Substitutions in a nanobody designed against a Blastocystis SKP1 protein

Target, the SKP1 component POZ domain-containing protein of Blastocystis hominis: MQPQEGVETIKIISSDNKEFVVEKKIAFMSELIKHLYDVSPETSREIVVPDVSGDILGRVILFCSHHCDNPMPEIEKPLKSNKMEENVDKWDADFIDLEDSVLYQIVTASNYLMIQSLLDLAYP

Starting nanobody, numbered sequentially rather than by an antibody scheme: EVQLQASGGGLVQPGGSLRLSCAASGIDSDRVLMSWYRQAPGKQREVVATILSETFIAYQDSVEGRFTISRDMAKNTVYLQMNSLKPEDTAVYFCNAKILDRRFEEYWGQGTQVTVSS

Folding the sequences together gives this model.
């Protein structure tokens, strides 16, 4: 997703130096990024995320972009079904229909970035 | 039950120093984002310093270079060393914890008054 002209952005940098320039509202799905911005907006224009590859970071940013204006509904626990499509919206179910190794990396990244809805989705 | 006990406030002259302490109990996790906030009369509460690890520390611009946040993991205690204090640092200071392993659950300590006045 390309940021709109004139909108404040934050650059998020993966461990393999892939850069993502995202609108502030998308980045603020991360409570960590929001907290750092509240501490010092000047120093929080660029944020390096350790141990998260560009592929994983890109997926996390896609989730945040999808939900920044449409919050994910709370996931009822215990889950009512072993078919995730029956517990969450189809988009969310498709988003986490991933190999375990990739899903683990998303869990790790969402925990670090403090993105509760993604953590709830990826680690039921 | 998680409890945060802030202490160390007091009255000091401009240019003086104070050290705030926040003792935490009931936290079973090493993955805790600890912060100091302050609230001056008639103003909104604002974050002044935060620590997640020895390599993850951030300061509000107005206190950087004067304040130092640190944590003693063995004592579950967070400190705020405040040097070169100014009248504008006068506020009630609060410690805050966000526990990553408990879905970022947030806890607040009681405030401790810091007054910088001649």
């Amino acid at each position: 997703m390309q940021p709109q002209e004139g909108v404040e952005t934050i650059k998020i940098i993966s461990s393999d130096n892939k850069e993502f320039v995202v609108e502030k509202k998308i980045a603020f799905m991360s409570e960590l990024i929001k907290h750092l911005y509240d501490v010092s907006p000047e120093t929080s224009r660029e944020i390096v995320v350790p141990d998260v590859s560009g592929d994983i970071l890109g997926r996390v940013i896609l989730f945040c972009s999808h939900h920044c204006d449409n919050p994910m509904p709370e996931i009822e626990k215990p889950l009512k079904s072993n078919k995730m499509e029956e517990n969450v919206d189809k988009w969310d179910a498709d988003f986490i229909d991933l190999e375990d190794s990739v899903l683990y990396q998303i869990v790790t990244a969402s925990n670090y970035l403090m993105i509760q809805s993604l953590l709830d989705l990826a680690y039921p | 039950e998680v409890q945060l006990q802030a202490s160390g406030g007091g009255l000091v002259q401009p240019g003086g120093s104070l050290r705030l302490s926040c003792a935490a109990s009931g936290i079973d996790s090493d993955r805790v984002l600890m912060s100091w906030y302050r609230q001056a009369p008639g103003k909104q509460r604002e974050v002044v310093a935060t620590i997640l690890s020895e390599t993850f520390i951030a300061y509000q611009d107005s206190v950087e270079g004067r304040f130092t946040i640190s944590r003693d993991m063995a004592k579950n205690t967070v400190y705020l060393q405040m040097n070169s204090l100014k009248p504008e640092d006068t506020a009630v200071y609060f410690c805050n914890a966000k526990i990553l392993d408990r879905r970022f659950e947030e806890y607040w300590g009681q405030g401790t008054q810091v007054t910088v006045s001649s």

All structures and binding outcomes here are computed, and none has been checked by experiment.

If we introduce L33Y into the starting nanobody, does binding go down?

Prediction: Yes, it drops sharply. Leu33, in CDR1, rests against target His35. With tyrosine there is no reliable pose, so the larger ring may be hard to accommodate in this design.

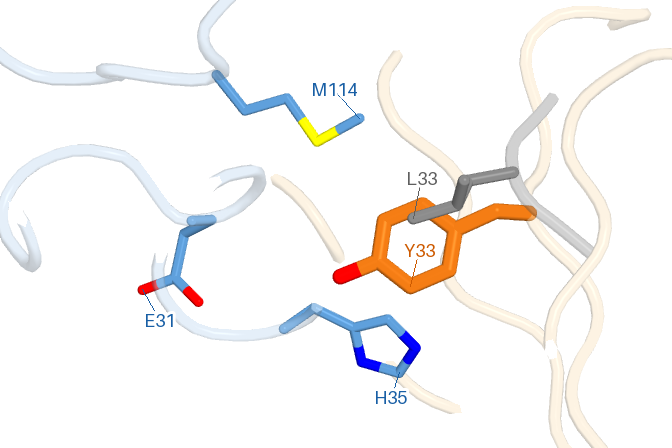
L33Y near target Glu31, His35 and Met114, with the old side chain gray, the new one orange and target residues blue. In every panel, a dashed line is a polar contact in that particular model; the description keeps to bonds found in a majority of the models.

Is the effect of E54D on affinity enhancing, neutral or detrimental?

Prediction: Neutral. Neither acidic residue at this CDR2 position makes lasting contact with the target, which probably explains why length matters little. The starting sequence remains the working design.

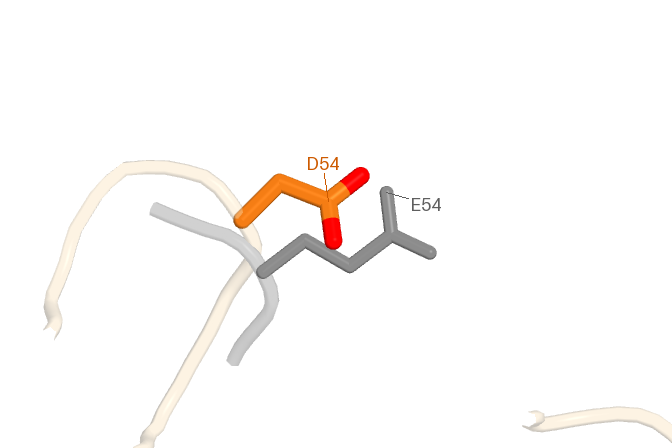
E54D, with no target residue close enough to draw.

Does L33F leave binding unchanged?

Prediction: No, it falls steeply. Phenylalanine in place of the leucine against target His35 also gives no dependable pose. That points to the ring, rather than tyrosine's hydroxyl, as the difficulty here.

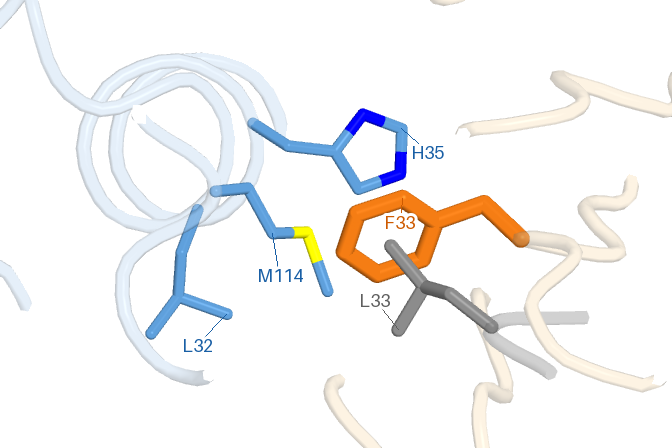
L33F beside target Leu32, His35 and Met114.

If we introduce A58W, does binding go down?

Prediction: Yes, by a lot. The methyl group of Ala58, in CDR2, sits against target Val39. Tryptophan probably needs more room than this spot offers, and the candidate finds no convincing placement.

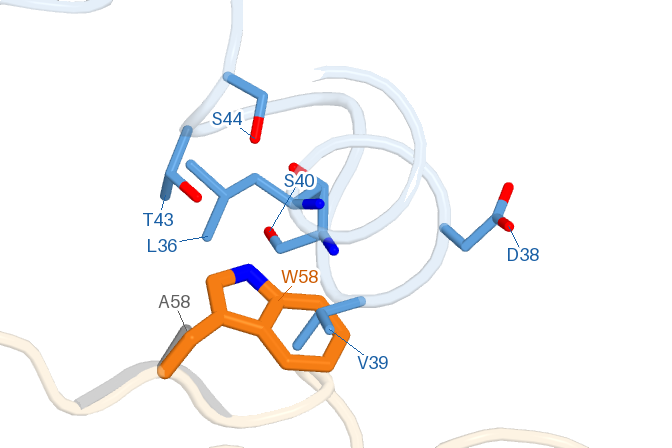
A58W laid onto the earlier design's pose, near target Leu36, Asp38, Val39 and Ser40.

How would you classify R31Q: enhancing, neutral or detrimental?

Prediction: Detrimental. Arg31, in CDR1, only grazes target Asn111, yet with neutral glutamine the pose becomes uncertain. So faint a contact does not explain the loss.

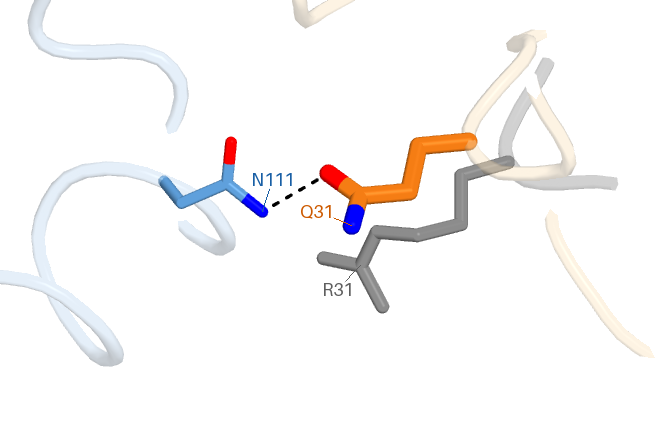
R31Q beside target Asn111.

Does binding stay the same with L100R?

Prediction: No, it goes up. Leu100, in CDR3, lies against target Met114. Arginine keeps that contact, adds target Tyr112 and hydrogen-bonds through its backbone to target Asn111. Its long stem and polar tip seem to suit this partly greasy, partly polar patch.

Nearby, binder Arg102 gains a backbone hydrogen bond to target Gln116, while binder Arg103 eases off Gln116 and away from the like charge of target Lys77. This candidate becomes the working design.

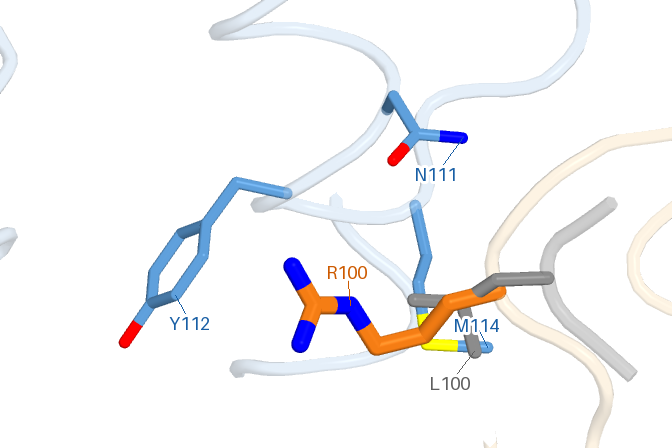
L100R with target Asn111, Tyr112 and Met114.

If we now introduce K98N, does binding go down?

Prediction: Yes, markedly. Lys98, in CDR3, leans on target Met114. Asparagine is shorter and uncharged, and no reliable pose results, so reach, charge or both may matter.

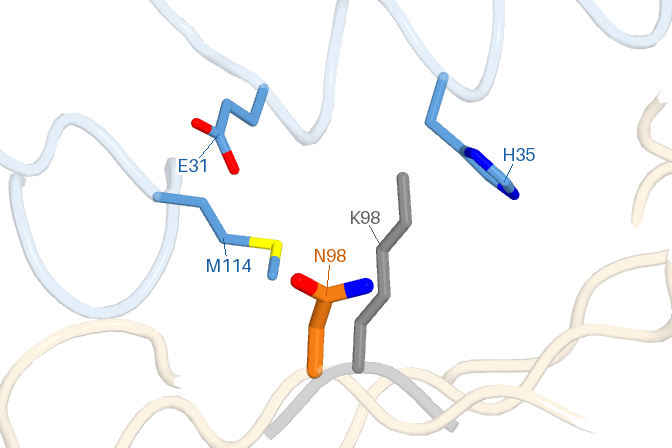
K98N near target Glu31, His35 and Met114.

Is R103Q enhancing, neutral or detrimental?

Prediction: Strongly detrimental. Both side chains merely brush target Gln116. Binder Leu33 picks up target Met114, but binder Phe104 loses target Asn111 and Leu119, suggesting that Arg103 helps position CDR3.

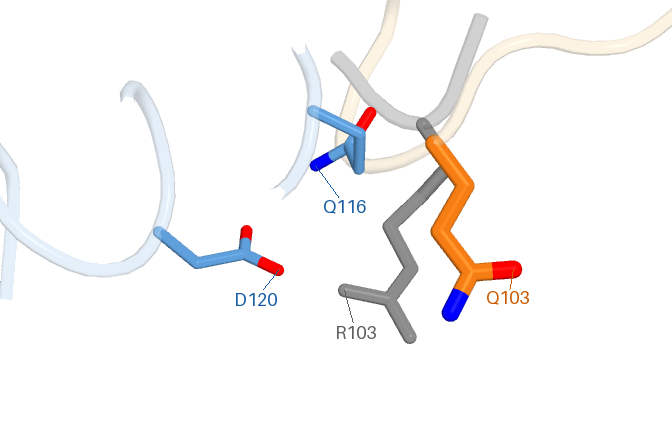
R103Q near target Gln116 and Asp120.

Does K98L leave binding unchanged?

Prediction: No, it drops a long way. Leucine might seem a natural partner for target Met114, which Lys98 touches, but the pose is again uncertain. Both replacements lack lysine's length and positive charge, and hydrophobicity alone apparently cannot compensate.

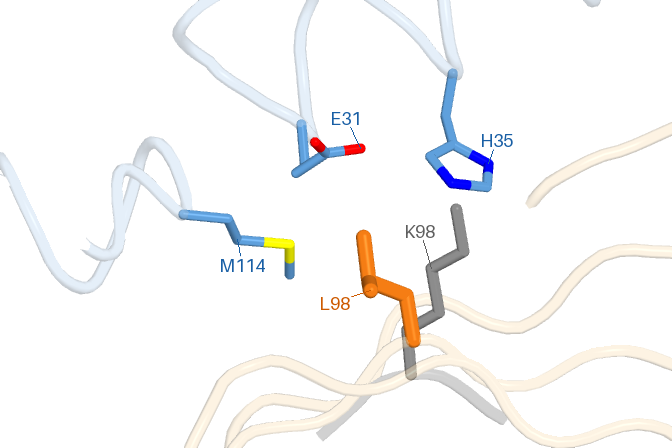
K98L near target Glu31, His35 and Met114.

If we introduce S35G, does binding go down?

Prediction: Yes, heavily. Binder Ser35 hydrogen-bonds to target His35. Glycine removes the hydroxyl and loosens the backbone, either of which could explain why the candidate has no settled pose.

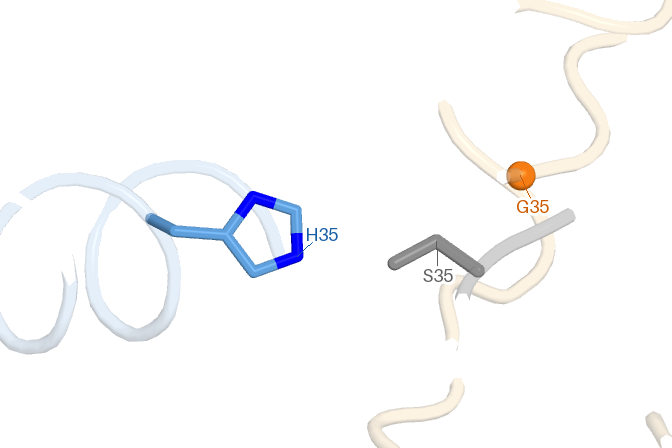
S35G beside target His35.

With Arg100 in the working design, is L33Y enhancing, neutral or detrimental?

Prediction: Enhancing. Leu33 here touches target Leu32 and His35. Tyrosine spans target His35 and Met114, while binder Lys98 gives up Met114. The ring plausibly links the His35 helix to the patch that CDR3 holds.

The only difference from the earlier L33Y candidate is L100R, so the value of this substitution depends on its background. L33Y+L100R becomes the working design.

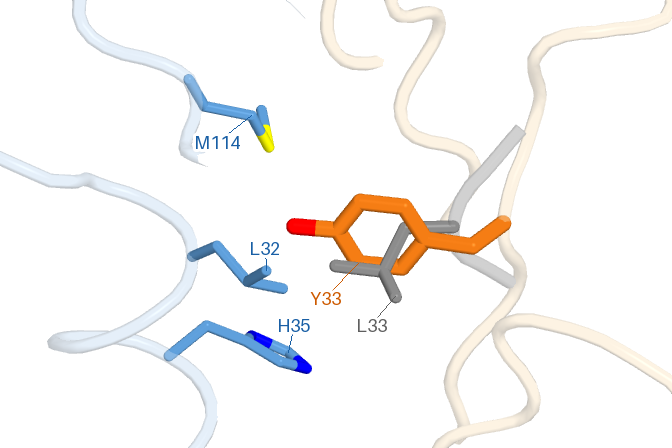
L33Y with target Leu32, His35 and Met114.

Does V32M leave binding unchanged?

Prediction: No, it falls sharply. Neither residue at this CDR1 position steadily touches the target, so the effect is probably indirect. Binder Tyr33 loses target His35, and binder Arg100 loses target Met114 and its hydrogen bond to the backbone of target Tyr112. New contacts from binder Phe56, Lys98 and Arg103 do not make up for this.

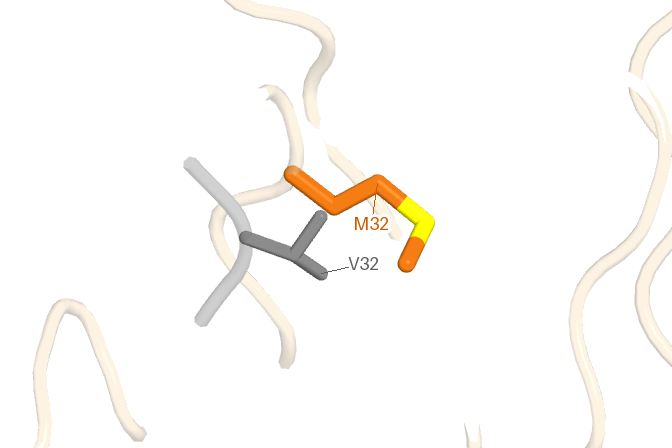
V32M, with no target residue near enough to show.

If we introduce F56Y, does binding go down?

Prediction: No, it goes up. Phe56, in CDR2, presses on target Leu36, whereas tyrosine only skims target Leu36, Ile47, Val48 and Tyr112. Binder Tyr33 gains target Leu32 and binder Arg100 now also lies against target Asn111, so the benefit may come from better seating overall. The working design becomes L33Y+F56Y+L100R.

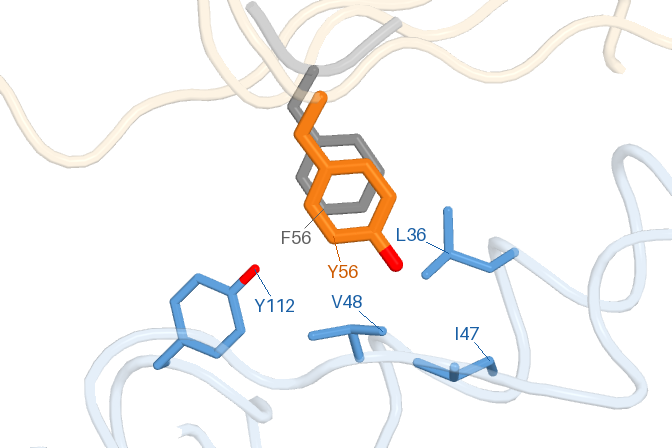
F56Y among target Leu36, Ile47, Val48 and Tyr112.

How would you classify R100Y: enhancing, neutral or detrimental?

Prediction: Severely detrimental. Arg100 lies along target Asn111, Tyr112 and Met114, hydrogen-bonding to the first two. Tyrosine loses those bonds and leaves Tyr112, instead touching target Leu119 and bonding to the backbone of target Ile115 and Gln116.

Binder Phe104 also loses target Asn111 and Ile115, suggesting that the new ring competes for its space. Binder Tyr56 settling onto target Leu36 and binder Arg102 leaving target Lys77 do not offset this.

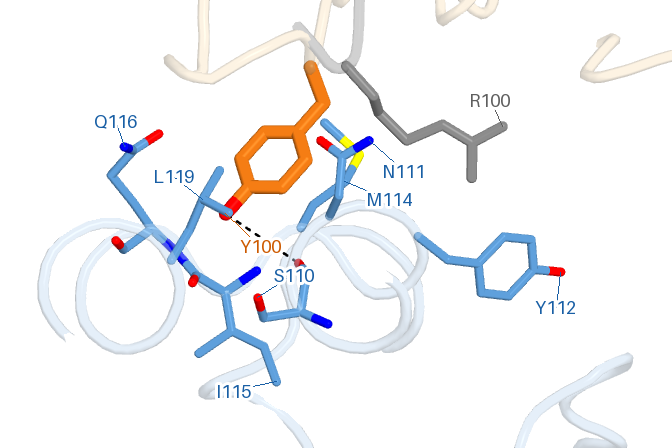
R100Y near target Asn111, Tyr112, Met114, Ile115, Gln116 and Leu119.

Does binding stay the same with F104M?

Prediction: No, it declines greatly. Phe104, in CDR3, covers target Asn111, Met114, Ile115, Gln116 and Leu119. Methionine keeps the backbone hydrogen bond to Gln116 but packs only against target Glu31 and Met114. A flexible chain seems a poor substitute for the broad ring.

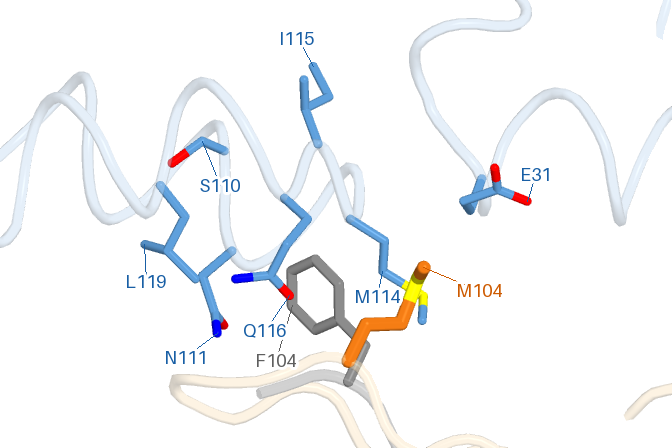
F104M near target Glu31, Asn111, Met114, Ile115, Gln116 and Leu119.

If we introduce R100G, does binding go down?

Prediction: Yes, steeply. Arginine's hydrogen bonds and packing along target Asn111, Tyr112 and Met114 give way to a faint touch on Asn111. Even the backbone bond goes, so the side chain probably helps hold the loop in place.

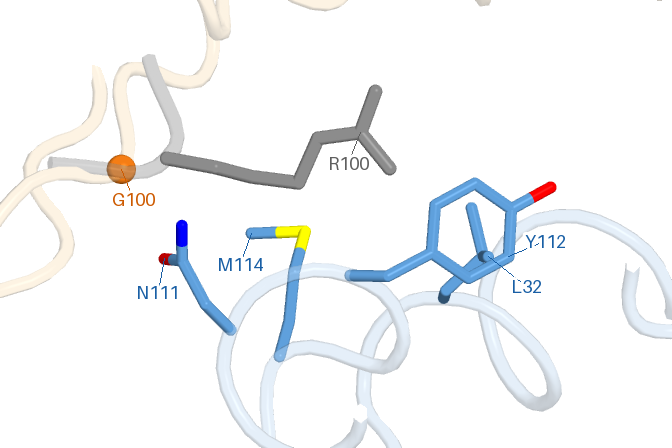
R100G near target Leu32, Asn111, Tyr112 and Met114.

Is F104T enhancing, neutral or detrimental?

Prediction: Highly detrimental. Threonine retains the backbone bond to target Gln116, but of the ring's packing partners only target Met114 remains, and binder Arg100 loses its packing on target Asn111. As with methionine, the bond appears insufficient without the ring.

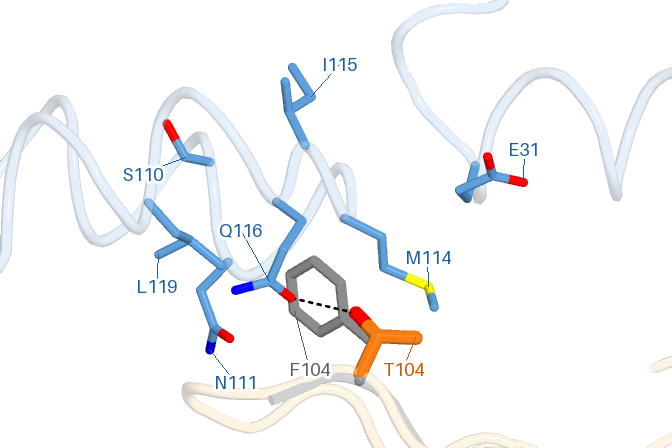
F104T near target Asn111, Met114, Ile115, Gln116 and Leu119.

Does L52A leave binding unchanged?

Prediction: No, it drops substantially. Leu52, in CDR2, makes a hydrophobic contact with target Leu32. Alanine is probably too short to reach, and no trustworthy pose emerges.

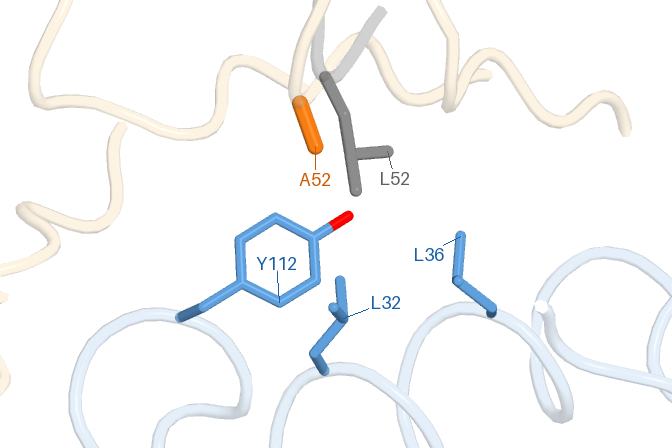
L52A near target Leu32, Leu36 and Tyr112.

The best design overall is L33Y+F56Y+L100R, with a confidently modelled interface and much better predicted binding than the start: EVQLQASGGGLVQPGGSLRLSCAASGIDSDRVYMSWYRQAPGKQREVVATILSETYIAYQDSVEGRFTISRDMAKNTVYLQMNSLKPEDTAVYFCNAKIRDRRFEEYWGQGTQVTVSS

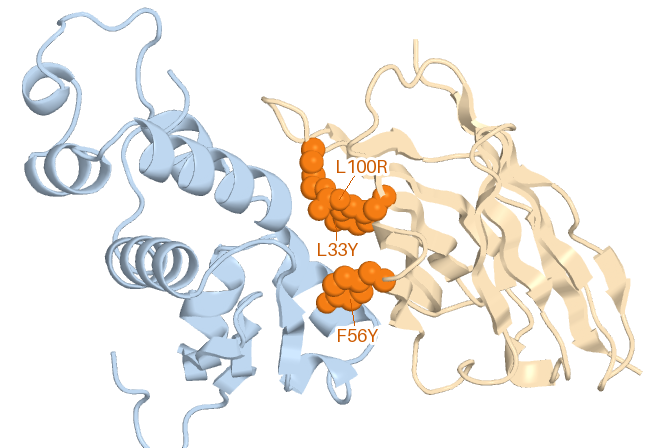
The final complex, with the target pale blue, the binder pale orange and the side chains changed by L33Y+F56Y+L100R as orange spheres.

The predictions favor a binder that holds neighboring patches of this target together. On the target's Asn111 to Leu119 stretch, they favor a broad aromatic ring at binder position 104 and a long, hydrogen-bonding arginine at 100, supported by a backbone bond from binder Arg102 to target Gln116.

Around target Leu32 and His35, they favor hydrophobic Leu52, a hydroxyl at binder position 35 and, once Arg100 is present, Tyr33 reaching across to target Met114. Tyrosine is preferred to phenylalanine at 56, and small Ala58 suits target Val39. Binder Thr50 bonds to target His35, Val47 rests on target Asp38 and Val39, and Asp61 bonds to target Ser40, though these positions were not varied.

The predictions disfavor tryptophan's bulk at binder position 58, a ring at 33 alongside Leu100, tyrosine or glycine at 100, and trimming Ser35, Leu52 or Phe104. They also favor keeping binder Arg31, Val32, Lys98 and Arg103, since a residue with little direct contact can still be costly to replace.